Side-chain changes in a minibinder against a bacterial DUF2089 family protein

The target is a bacterial DUF2089 family protein, with the sequence: MIPLWLENLEEEEWEFIRKFILSSGSLKEMAGIYGVTYPTMRLRLDRLIEKIRLQEKEESDDYVLLIKRLALNDKLDFDTAKILIDNYRKEK

The starting minibinder has the sequence: NNDDDEEEEARVRALLRRIKRLFRAAMAELARLIREYEAAGGEERKSLAKKIEKAFGDVVFYADLFALEAARLPPGESWPDLLFSN

Modelled complex:
């Protein structure tokens, strides 16, 4: 069930993501689950985000960025942008 | 032009709120699928894994849009704080 870019994550990092998703992104709830302070939980999330974004830079493409910027400027709807990006990535 | 800057910032923040709602909806759908996957077995897990991959892609898509739009805010605000705060 692991997406391709998540294959580089340790099992503990995946468990963190799973619990984060199941907690609806609540760092307060996550801090309770892990028995740590909110600032400690925030630091863990920041480190995980940085790791994921470094891996996504390998996928970065000027065309994908253009589609996202067009959607943000209301030139495309978000669903259309997803379709275009998905199809572009399949043809690569 | 301070009025134009304030109007633009208000537009950016309104769009960020909309993207955040879409992000939260995508997170909820992904959570639902993960729960189904953990309760399922056999061939059901195979189909659910594909749906989870797509749902996770939606979560990442809206998070990326949020981060891109948040770059238009004045310096000093962190997009993860804005997106993941309660």
């Amino acid at each position: 069930m692991i997406p391709l870019w998540l294959e580089n994550l340790e099992e503990e990092e995946w468990e963190f993501i799973r619990k984060f998703i199941l907690s609806s992104g609540s760092l307060k709830e996550m801090a309770g689950i892990y028995g740590v302070t909110y600032p400690t939980m925030r630091l863990r999330l920041d480190r995980l985000i940085e790791k994921i974004r470094l891996q996504e830079k390998e996928e970065s493409d000027d065309y994908v960025l253009l589609i996202k910027r067009l959607a943000l400027n209301d030139k495309l709807d978000f669903d259309t942008a997803k379709i275009l990006i998905d199809n572009y990535r399949k043809e690569k | 032009n301070n009025d134009d800057d304030e109007e633009e910032e208000a537009r950016v923040r309104a769009l960020l709120r909309r993207i955040k709602r879409l992000f939260r909806a995508a997170m909820a759908e992904l959570a639902r699928l993960i729960r189904e996957y953990e309760a399922a077995g056999g061939e059901e897990r195979k189909s659910l894994a594909k749906k989870i991959e797509k749902a996770f892609g939606d979560v990442v898509f809206y998070a990326d849009l949020f981060a891109l739009e948040a770059a238009r805010l004045p310096p000093g605000e962190s997009w993860p704080d804005l997106l993941f705060s309660n």

All structures here are predicted, and every binding outcome is computed from their interfaces rather than measured.

The first step changes Phe56 to Met, Tyr62 to Phe and Asp64 to Glu in binder helix 2, and is disfavored by the calculation. Met56 keeps target Trp5 but loses Leu6. Phe62 still lies against target Phe78 but lacks the hydroxyl that bonded to Lys82. Glu64 pairs with target Lys68 alone, whereas the shorter Asp also paired with Arg53. Any of these losses could contribute.

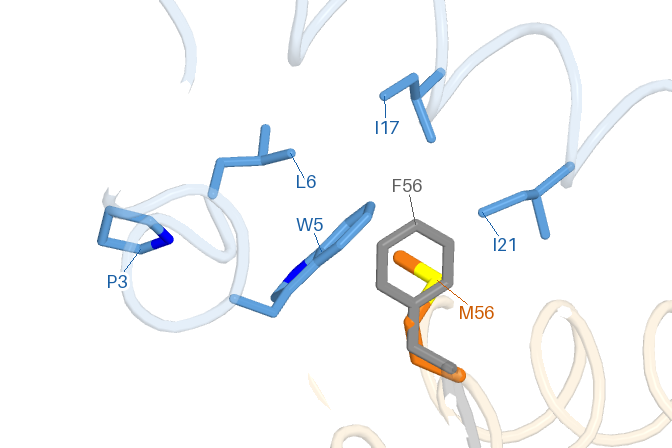
Binder Phe56 to Met near target Trp5, Leu6 and Ile17, with the old side chain gray, the new one orange and target residues blue. Throughout, dashed lines are the polar contacts of just the one model drawn; some don't hold up in repeat predictions, and the text doesn't count them.

Changing binder Trp79 to Glu in helix 3 and Asn86 to Tyr at the chain's end is predicted to diminish binding. The indole covered target Ile49 and Arg53, while Glu79 finds no stable partner. Tyr86 only grazes target Ser26, to which Asn made a hydrogen bond. The lost nonpolar cover and the lost bond are both plausible costs.

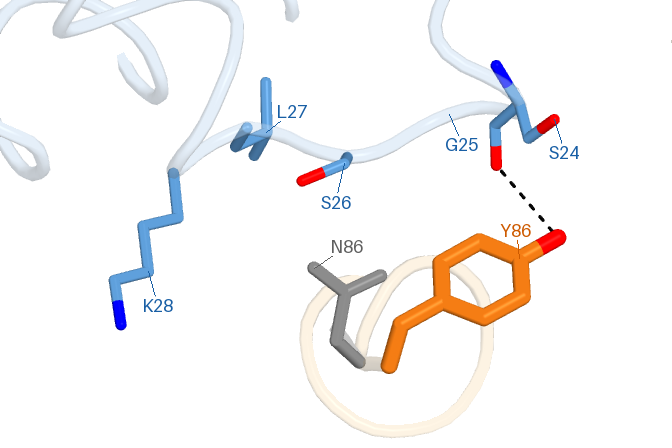
Binder Asn86 to Tyr beside target Ser24, Gly25 and Ser26.

With Leu22 to Tyr in helix 1, and Val60 to Lys and Leu65 to Glu in helix 2, the binder is less likely to bind, by the model. Tyr22 stays on target Phe78, and Lys60 adds a salt bridge to target Glu56. Glu65, however, places a carboxylate against target Leu72 and Phe78. Shielding that charge from water may cost more than the new bridge returns.

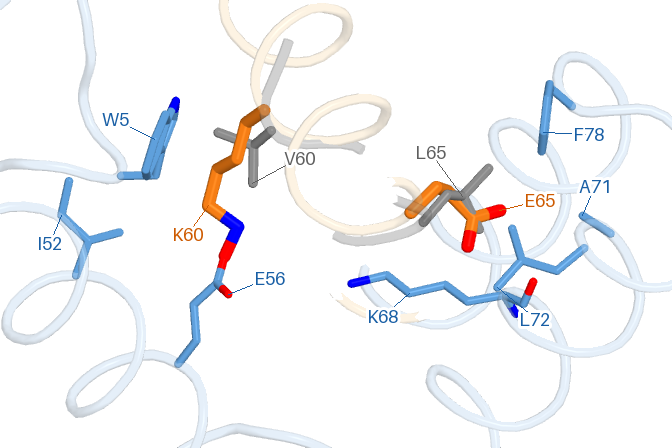
Binder Leu65 to Glu and Val60 to Lys, with target Glu56, Lys68, Leu72 and Phe78.

The next step combines binder Tyr62 to Val and Arg72 to Thr in helix 2 with Ser78 to Trp in the following loop, and the calculation strongly disfavors it. The small Val62 gives up both target Phe78 and the hydrogen bond to Lys82, and Thr72 loses a marginal contact with target Asn73. Trp78 settles against target Arg42 and Asp46, but this charged surface may offer a large ring little in compensation.

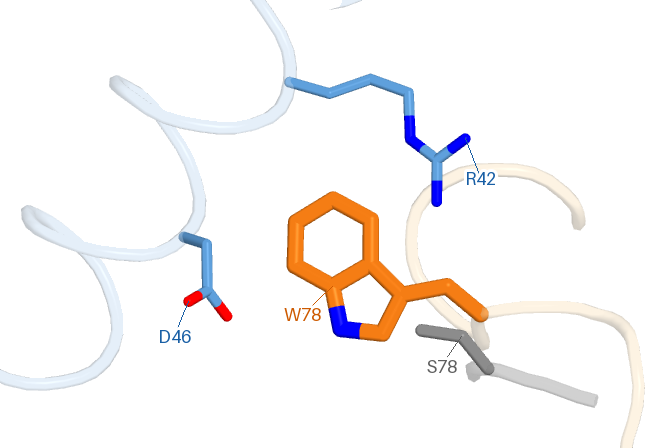
Binder Ser78 to Trp beside target Arg42 and Asp46.

Changing binder Glu69 to Gln in helix 2 and Phe84 to Leu in helix 3 is predicted to boost binding. Gln69 only brushes target Leu72, and Leu84 keeps target Phe20 while releasing Leu45 and Ile49. These reduced contacts do not explain the gain, although removing a charge beside a leucine could help. Both changes are carried forward in the best design so far.

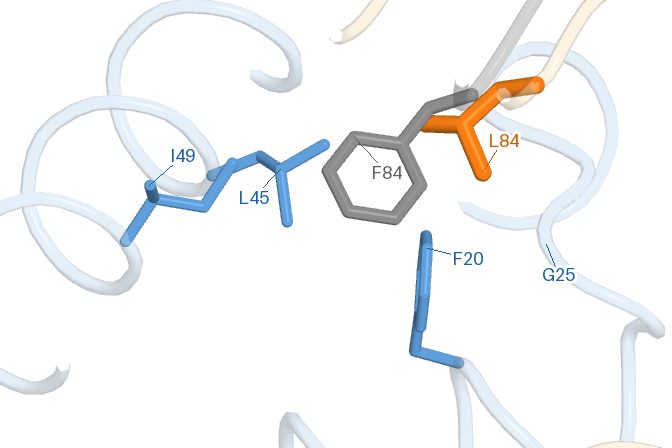
Binder Phe84 to Leu among target Phe20, Leu45 and Ile49.

On this background, Tyr62 to Lys and Leu65 to Ile in binder helix 2 are disfavored by the calculation. Lys62 loses the tyrosine's contacts with target Phe78 and Lys82, and the salt bridge from binder Asp58 to target Lys82 also disappears. Ile65, which branches closer to the backbone than Leu, keeps target Leu72 and Phe78 but misses Lys68. The looser fit around both target lysines may account for the result.

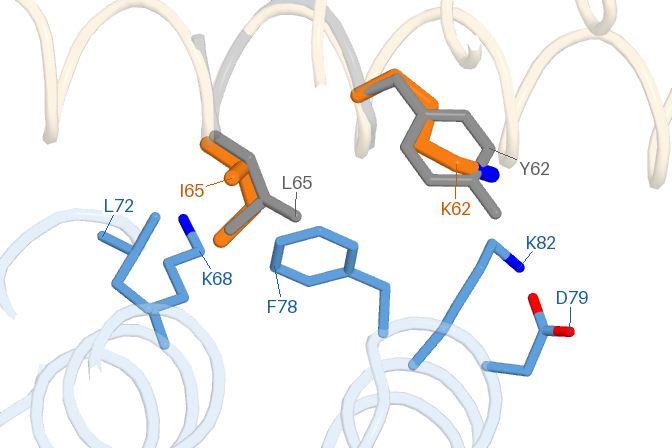
Binder Leu65 to Ile and Tyr62 to Lys, with target Lys68, Leu72, Phe78 and Lys82.

A binder carrying Ile19 to Val in helix 1, with Lys54 to Ser and Phe56 to Leu in helix 2, is less likely to bind, by the model. Val19 retains target Phe78, and position 54 has no lasting contact in either form. Leu56 keeps target Leu6 but trades Trp5 and Ile17 for Pro3, while binder Asp64 loses its bridge to target Arg53. The shifts at positions 56 and 64 seem the likelier causes.

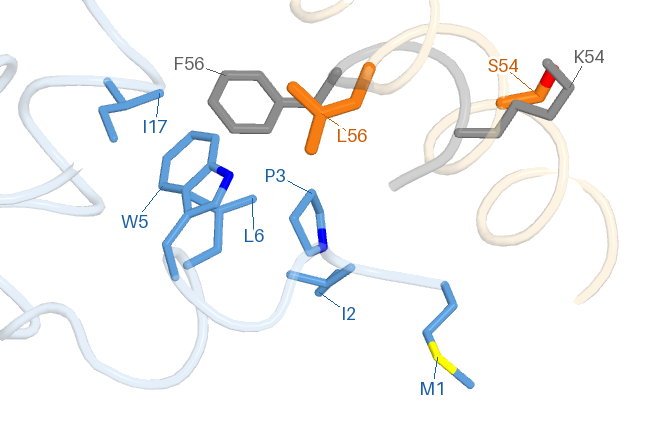
Binder Phe56 to Leu and Lys54 to Ser, with target Pro3, Trp5, Leu6 and Ile17.

Binder Arg18 to His in helix 1 and Asp64 to Gln in helix 2 are together predicted to diminish binding. Either residue at position 18 only skims target Phe78. Gln64 forms hydrogen bonds with target Glu56 and Lys68 in place of salt bridges with Arg53 and Lys68. A neutral amide appears to be a poor substitute for a carboxylate between two positive charges.

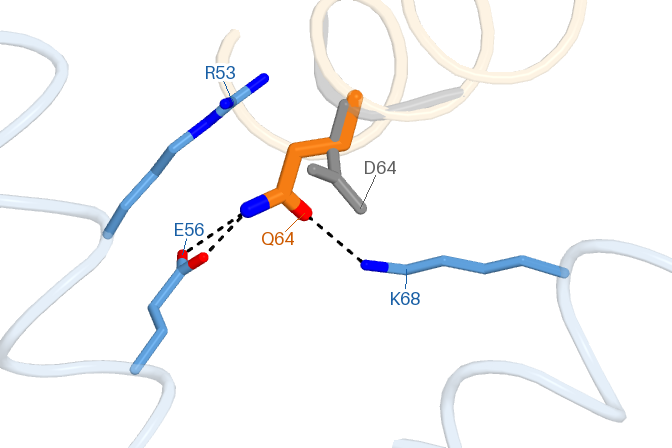
Binder Asp64 to Gln beside target Arg53, Glu56 and Lys68.

The following step changes Leu15 to Val and Glu38 to Asp in binder helix 1 and Pro80 to Val in helix 3, and is favored by the calculation. Val15 largely withdraws from target Leu72, and Asp38 preserves the salt bridge to target Arg18. Val80 keeps target Ile49 and also reaches Arg42. Elsewhere, binder Arg18 pairs with target Asp74, and binder Val60 meets target Ile52. These additions may explain the gain, though no single change can be credited. All three join the best design so far.

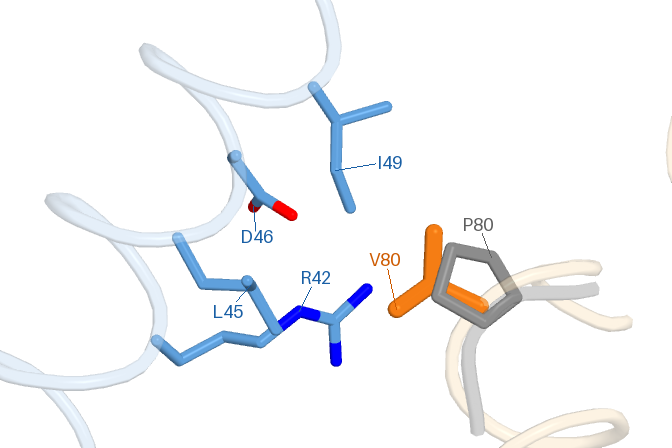
Binder Pro80 to Val near target Arg42, Leu45, Asp46 and Ile49.

Changing binder Ile19 to Val in helix 1 and Glu53 to Met in helix 2 leaves predicted binding about the same. Val19 again holds target Phe78, while Met53 exchanges target Trp5 for Ile2, Leu6 and Trp14. The wider nonpolar contact brings no evident benefit in this pairing, and neither change is kept.

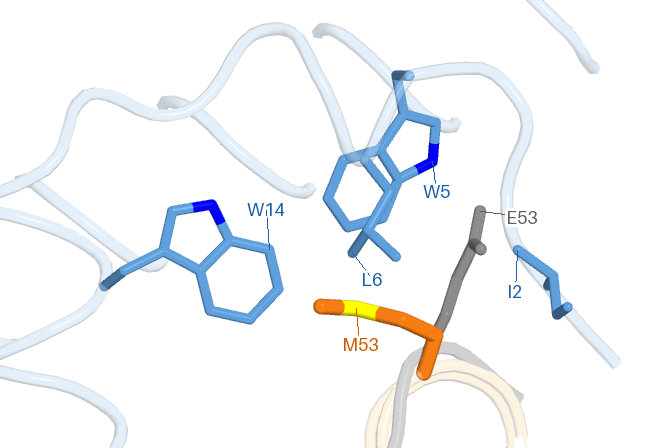
Binder Glu53 to Met among target Ile2, Trp5, Leu6 and Trp14.

Phe56 to Val and Leu65 to Trp, both in binder helix 2, are predicted to diminish binding sharply. Val56 retains target Trp5 and Trp14 but falls short of Leu6 and Ile17. Trp65 adds target Ala71, yet binder Tyr62 comes off target Phe78 and binder Leu68 off target Lys68. One site is probably underfilled and the other crowded.

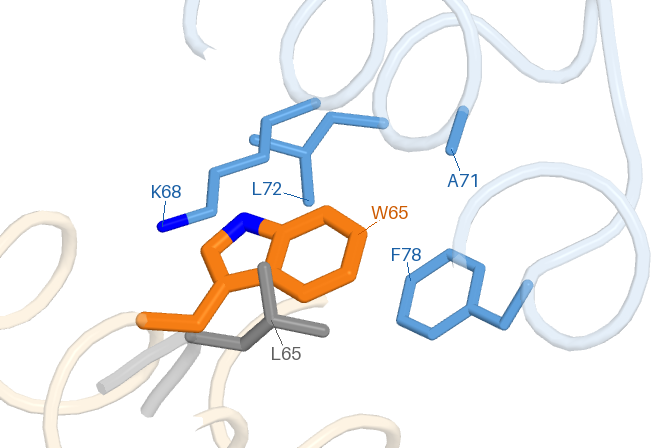
Binder Leu65 to Trp against target Lys68, Ala71, Leu72 and Phe78.

With Leu22 to Ile in helix 1, and Ala49 to Asn and Leu65 to Met in helix 2, the binder is about as likely to bind, by the model. Ile22 remains on target Phe78, and position 49 makes no consistent contact. Met65 reproduces the leucine's contacts with target Lys68, Leu72 and Phe78, suggesting that a flexible nonpolar chain of similar size is tolerated. The best design so far is unchanged.

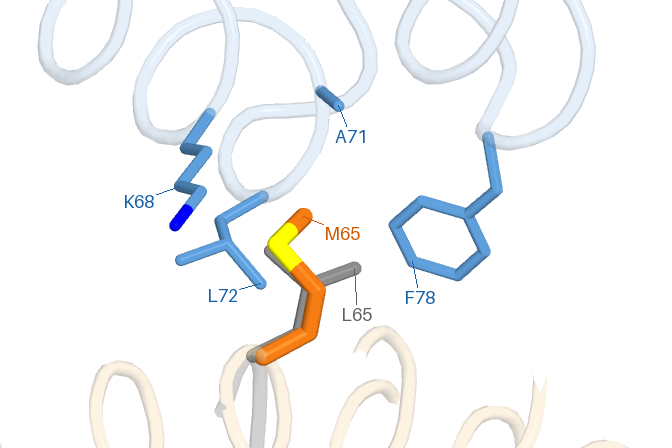
Binder Leu65 to Met against target Lys68, Ala71, Leu72 and Phe78.

The next step makes Asp64 to Glu in binder helix 2 and Val80 to Pro in helix 3, and the calculation disfavors it. As in the first step, Glu64 keeps target Lys68 but loses Arg53, and here it also presses against the like-charged Glu56. Pro80 retains target Ile49 but gives up Arg42. Each change removes an arginine contact, so either could be responsible.

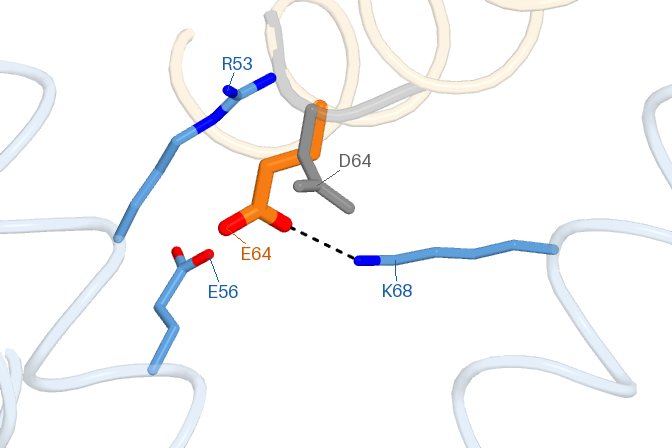
Binder Asp64 to Glu beside target Arg53, Glu56 and Lys68.

Changing Leu68 to Tyr in helix 2, with Val80 to Tyr and Leu84 to Lys in helix 3, makes the binder far less likely to bind, by the model. Tyr68 moves from target Lys68 to Arg69 and Leu72. Tyr80 leaves target Ile49, spreads over Phe20, Leu27, Arg42 and Leu45, and bonds to the backbone of Gly25 and Leu27. Lys84 swaps target Phe20 for a hydrogen bond to the Ser24 backbone. This richer set of contacts does not explain the drop, though bulky rings and a charge near nonpolar surface may carry hidden costs.

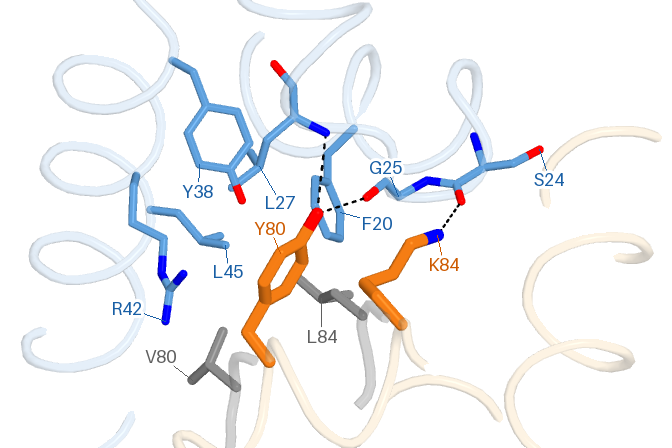
Binder Val80 to Tyr and Leu84 to Lys, with target Phe20, Ser24, Gly25, Leu27 and Arg42.

Binder Asp38 to Glu in helix 1, with Phe56 to Gln and Asp64 to Ser in helix 2, is disfavored by the calculation. Glu38 maintains the bridge to target Arg18. Gln56 touches target Leu4 and Trp5 and bonds to the Trp5 backbone, but leaves Leu6, Trp14 and Ile17. Ser64 replaces both salt bridges with a hydrogen bond to target Lys68. The new polar bonds apparently fail to repay the lost packing and charge pairing.

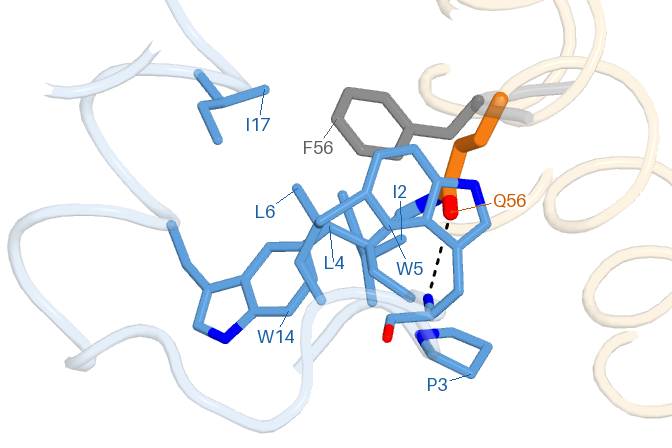
Binder Phe56 to Gln near target Leu4, Trp5, Leu6, Trp14 and Ile17.

Leu30 to Trp in binder helix 1, with Val80 to Gln and Asp81 to Tyr in helix 3, is predicted to diminish binding greatly. Trp30 extends from target Ile21 to Ile17 as well. Target Arg42, however, loses its contact with binder position 80, its salt bridge with position 81 and its hydrogen bond with binder Ser78, and Tyr81 merely rests against it. Disruption of this network is a plausible cause, as is crowding by Trp30.

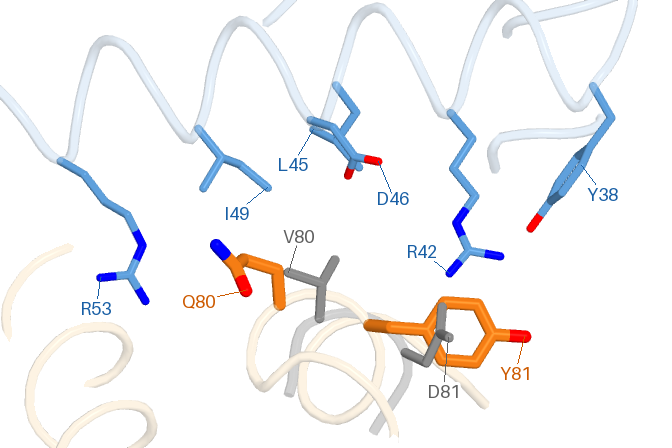
Binder Val80 to Gln and Asp81 to Tyr, with target Arg42, Asp46 and Ile49.

The best design overall carries Leu15 to Val, Glu38 to Asp, Glu69 to Gln, Pro80 to Val and Phe84 to Leu. The calculation strongly favors it over the start, and its interface is predicted with confidence. Its sequence is: NNDDDEEEEARVRAVLRRIKRLFRAAMAELARLIREYDAAGGEERKSLAKKIEKAFGDVVFYADLFALQAARLPPGESWVDLLLSN

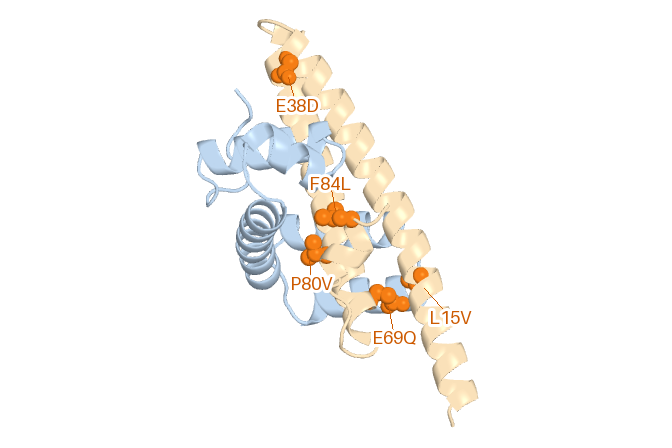
The final complex, with the target pale blue, the binder pale orange and side chains that differ from the start as orange spheres.

Because changes come in groups, the preferences of this target remain inferences. The predictions favor a binder whose helix 2 presents Phe56 to target Trp5, Leu6, Trp14 and Ile17, and Tyr62 to target Phe78 near Lys82. Binder position 65 suits Leu or Met against target Lys68, Leu72 and Phe78, and position 64 suits the short Asp that bridges both target Arg53 and Lys68. Helix 1 supplies nonpolar side chains for target Phe20, Ile21, Leu22 and Phe78, and an acid at position 38 for target Arg18. In helix 3, the favored arrangement sets Trp79 and Val80 over target Ile49, Asp81 beside target Arg42 and Leu84 on target Phe20.

The predictions argue against smaller or polar replacements for the binder's rings at positions 56, 62 and 79, charge or excess bulk at position 65, and loss of the salt bridges to target Arg42 and Arg53. They favor preserving these matches of shape and charge over adding contacts with larger side chains.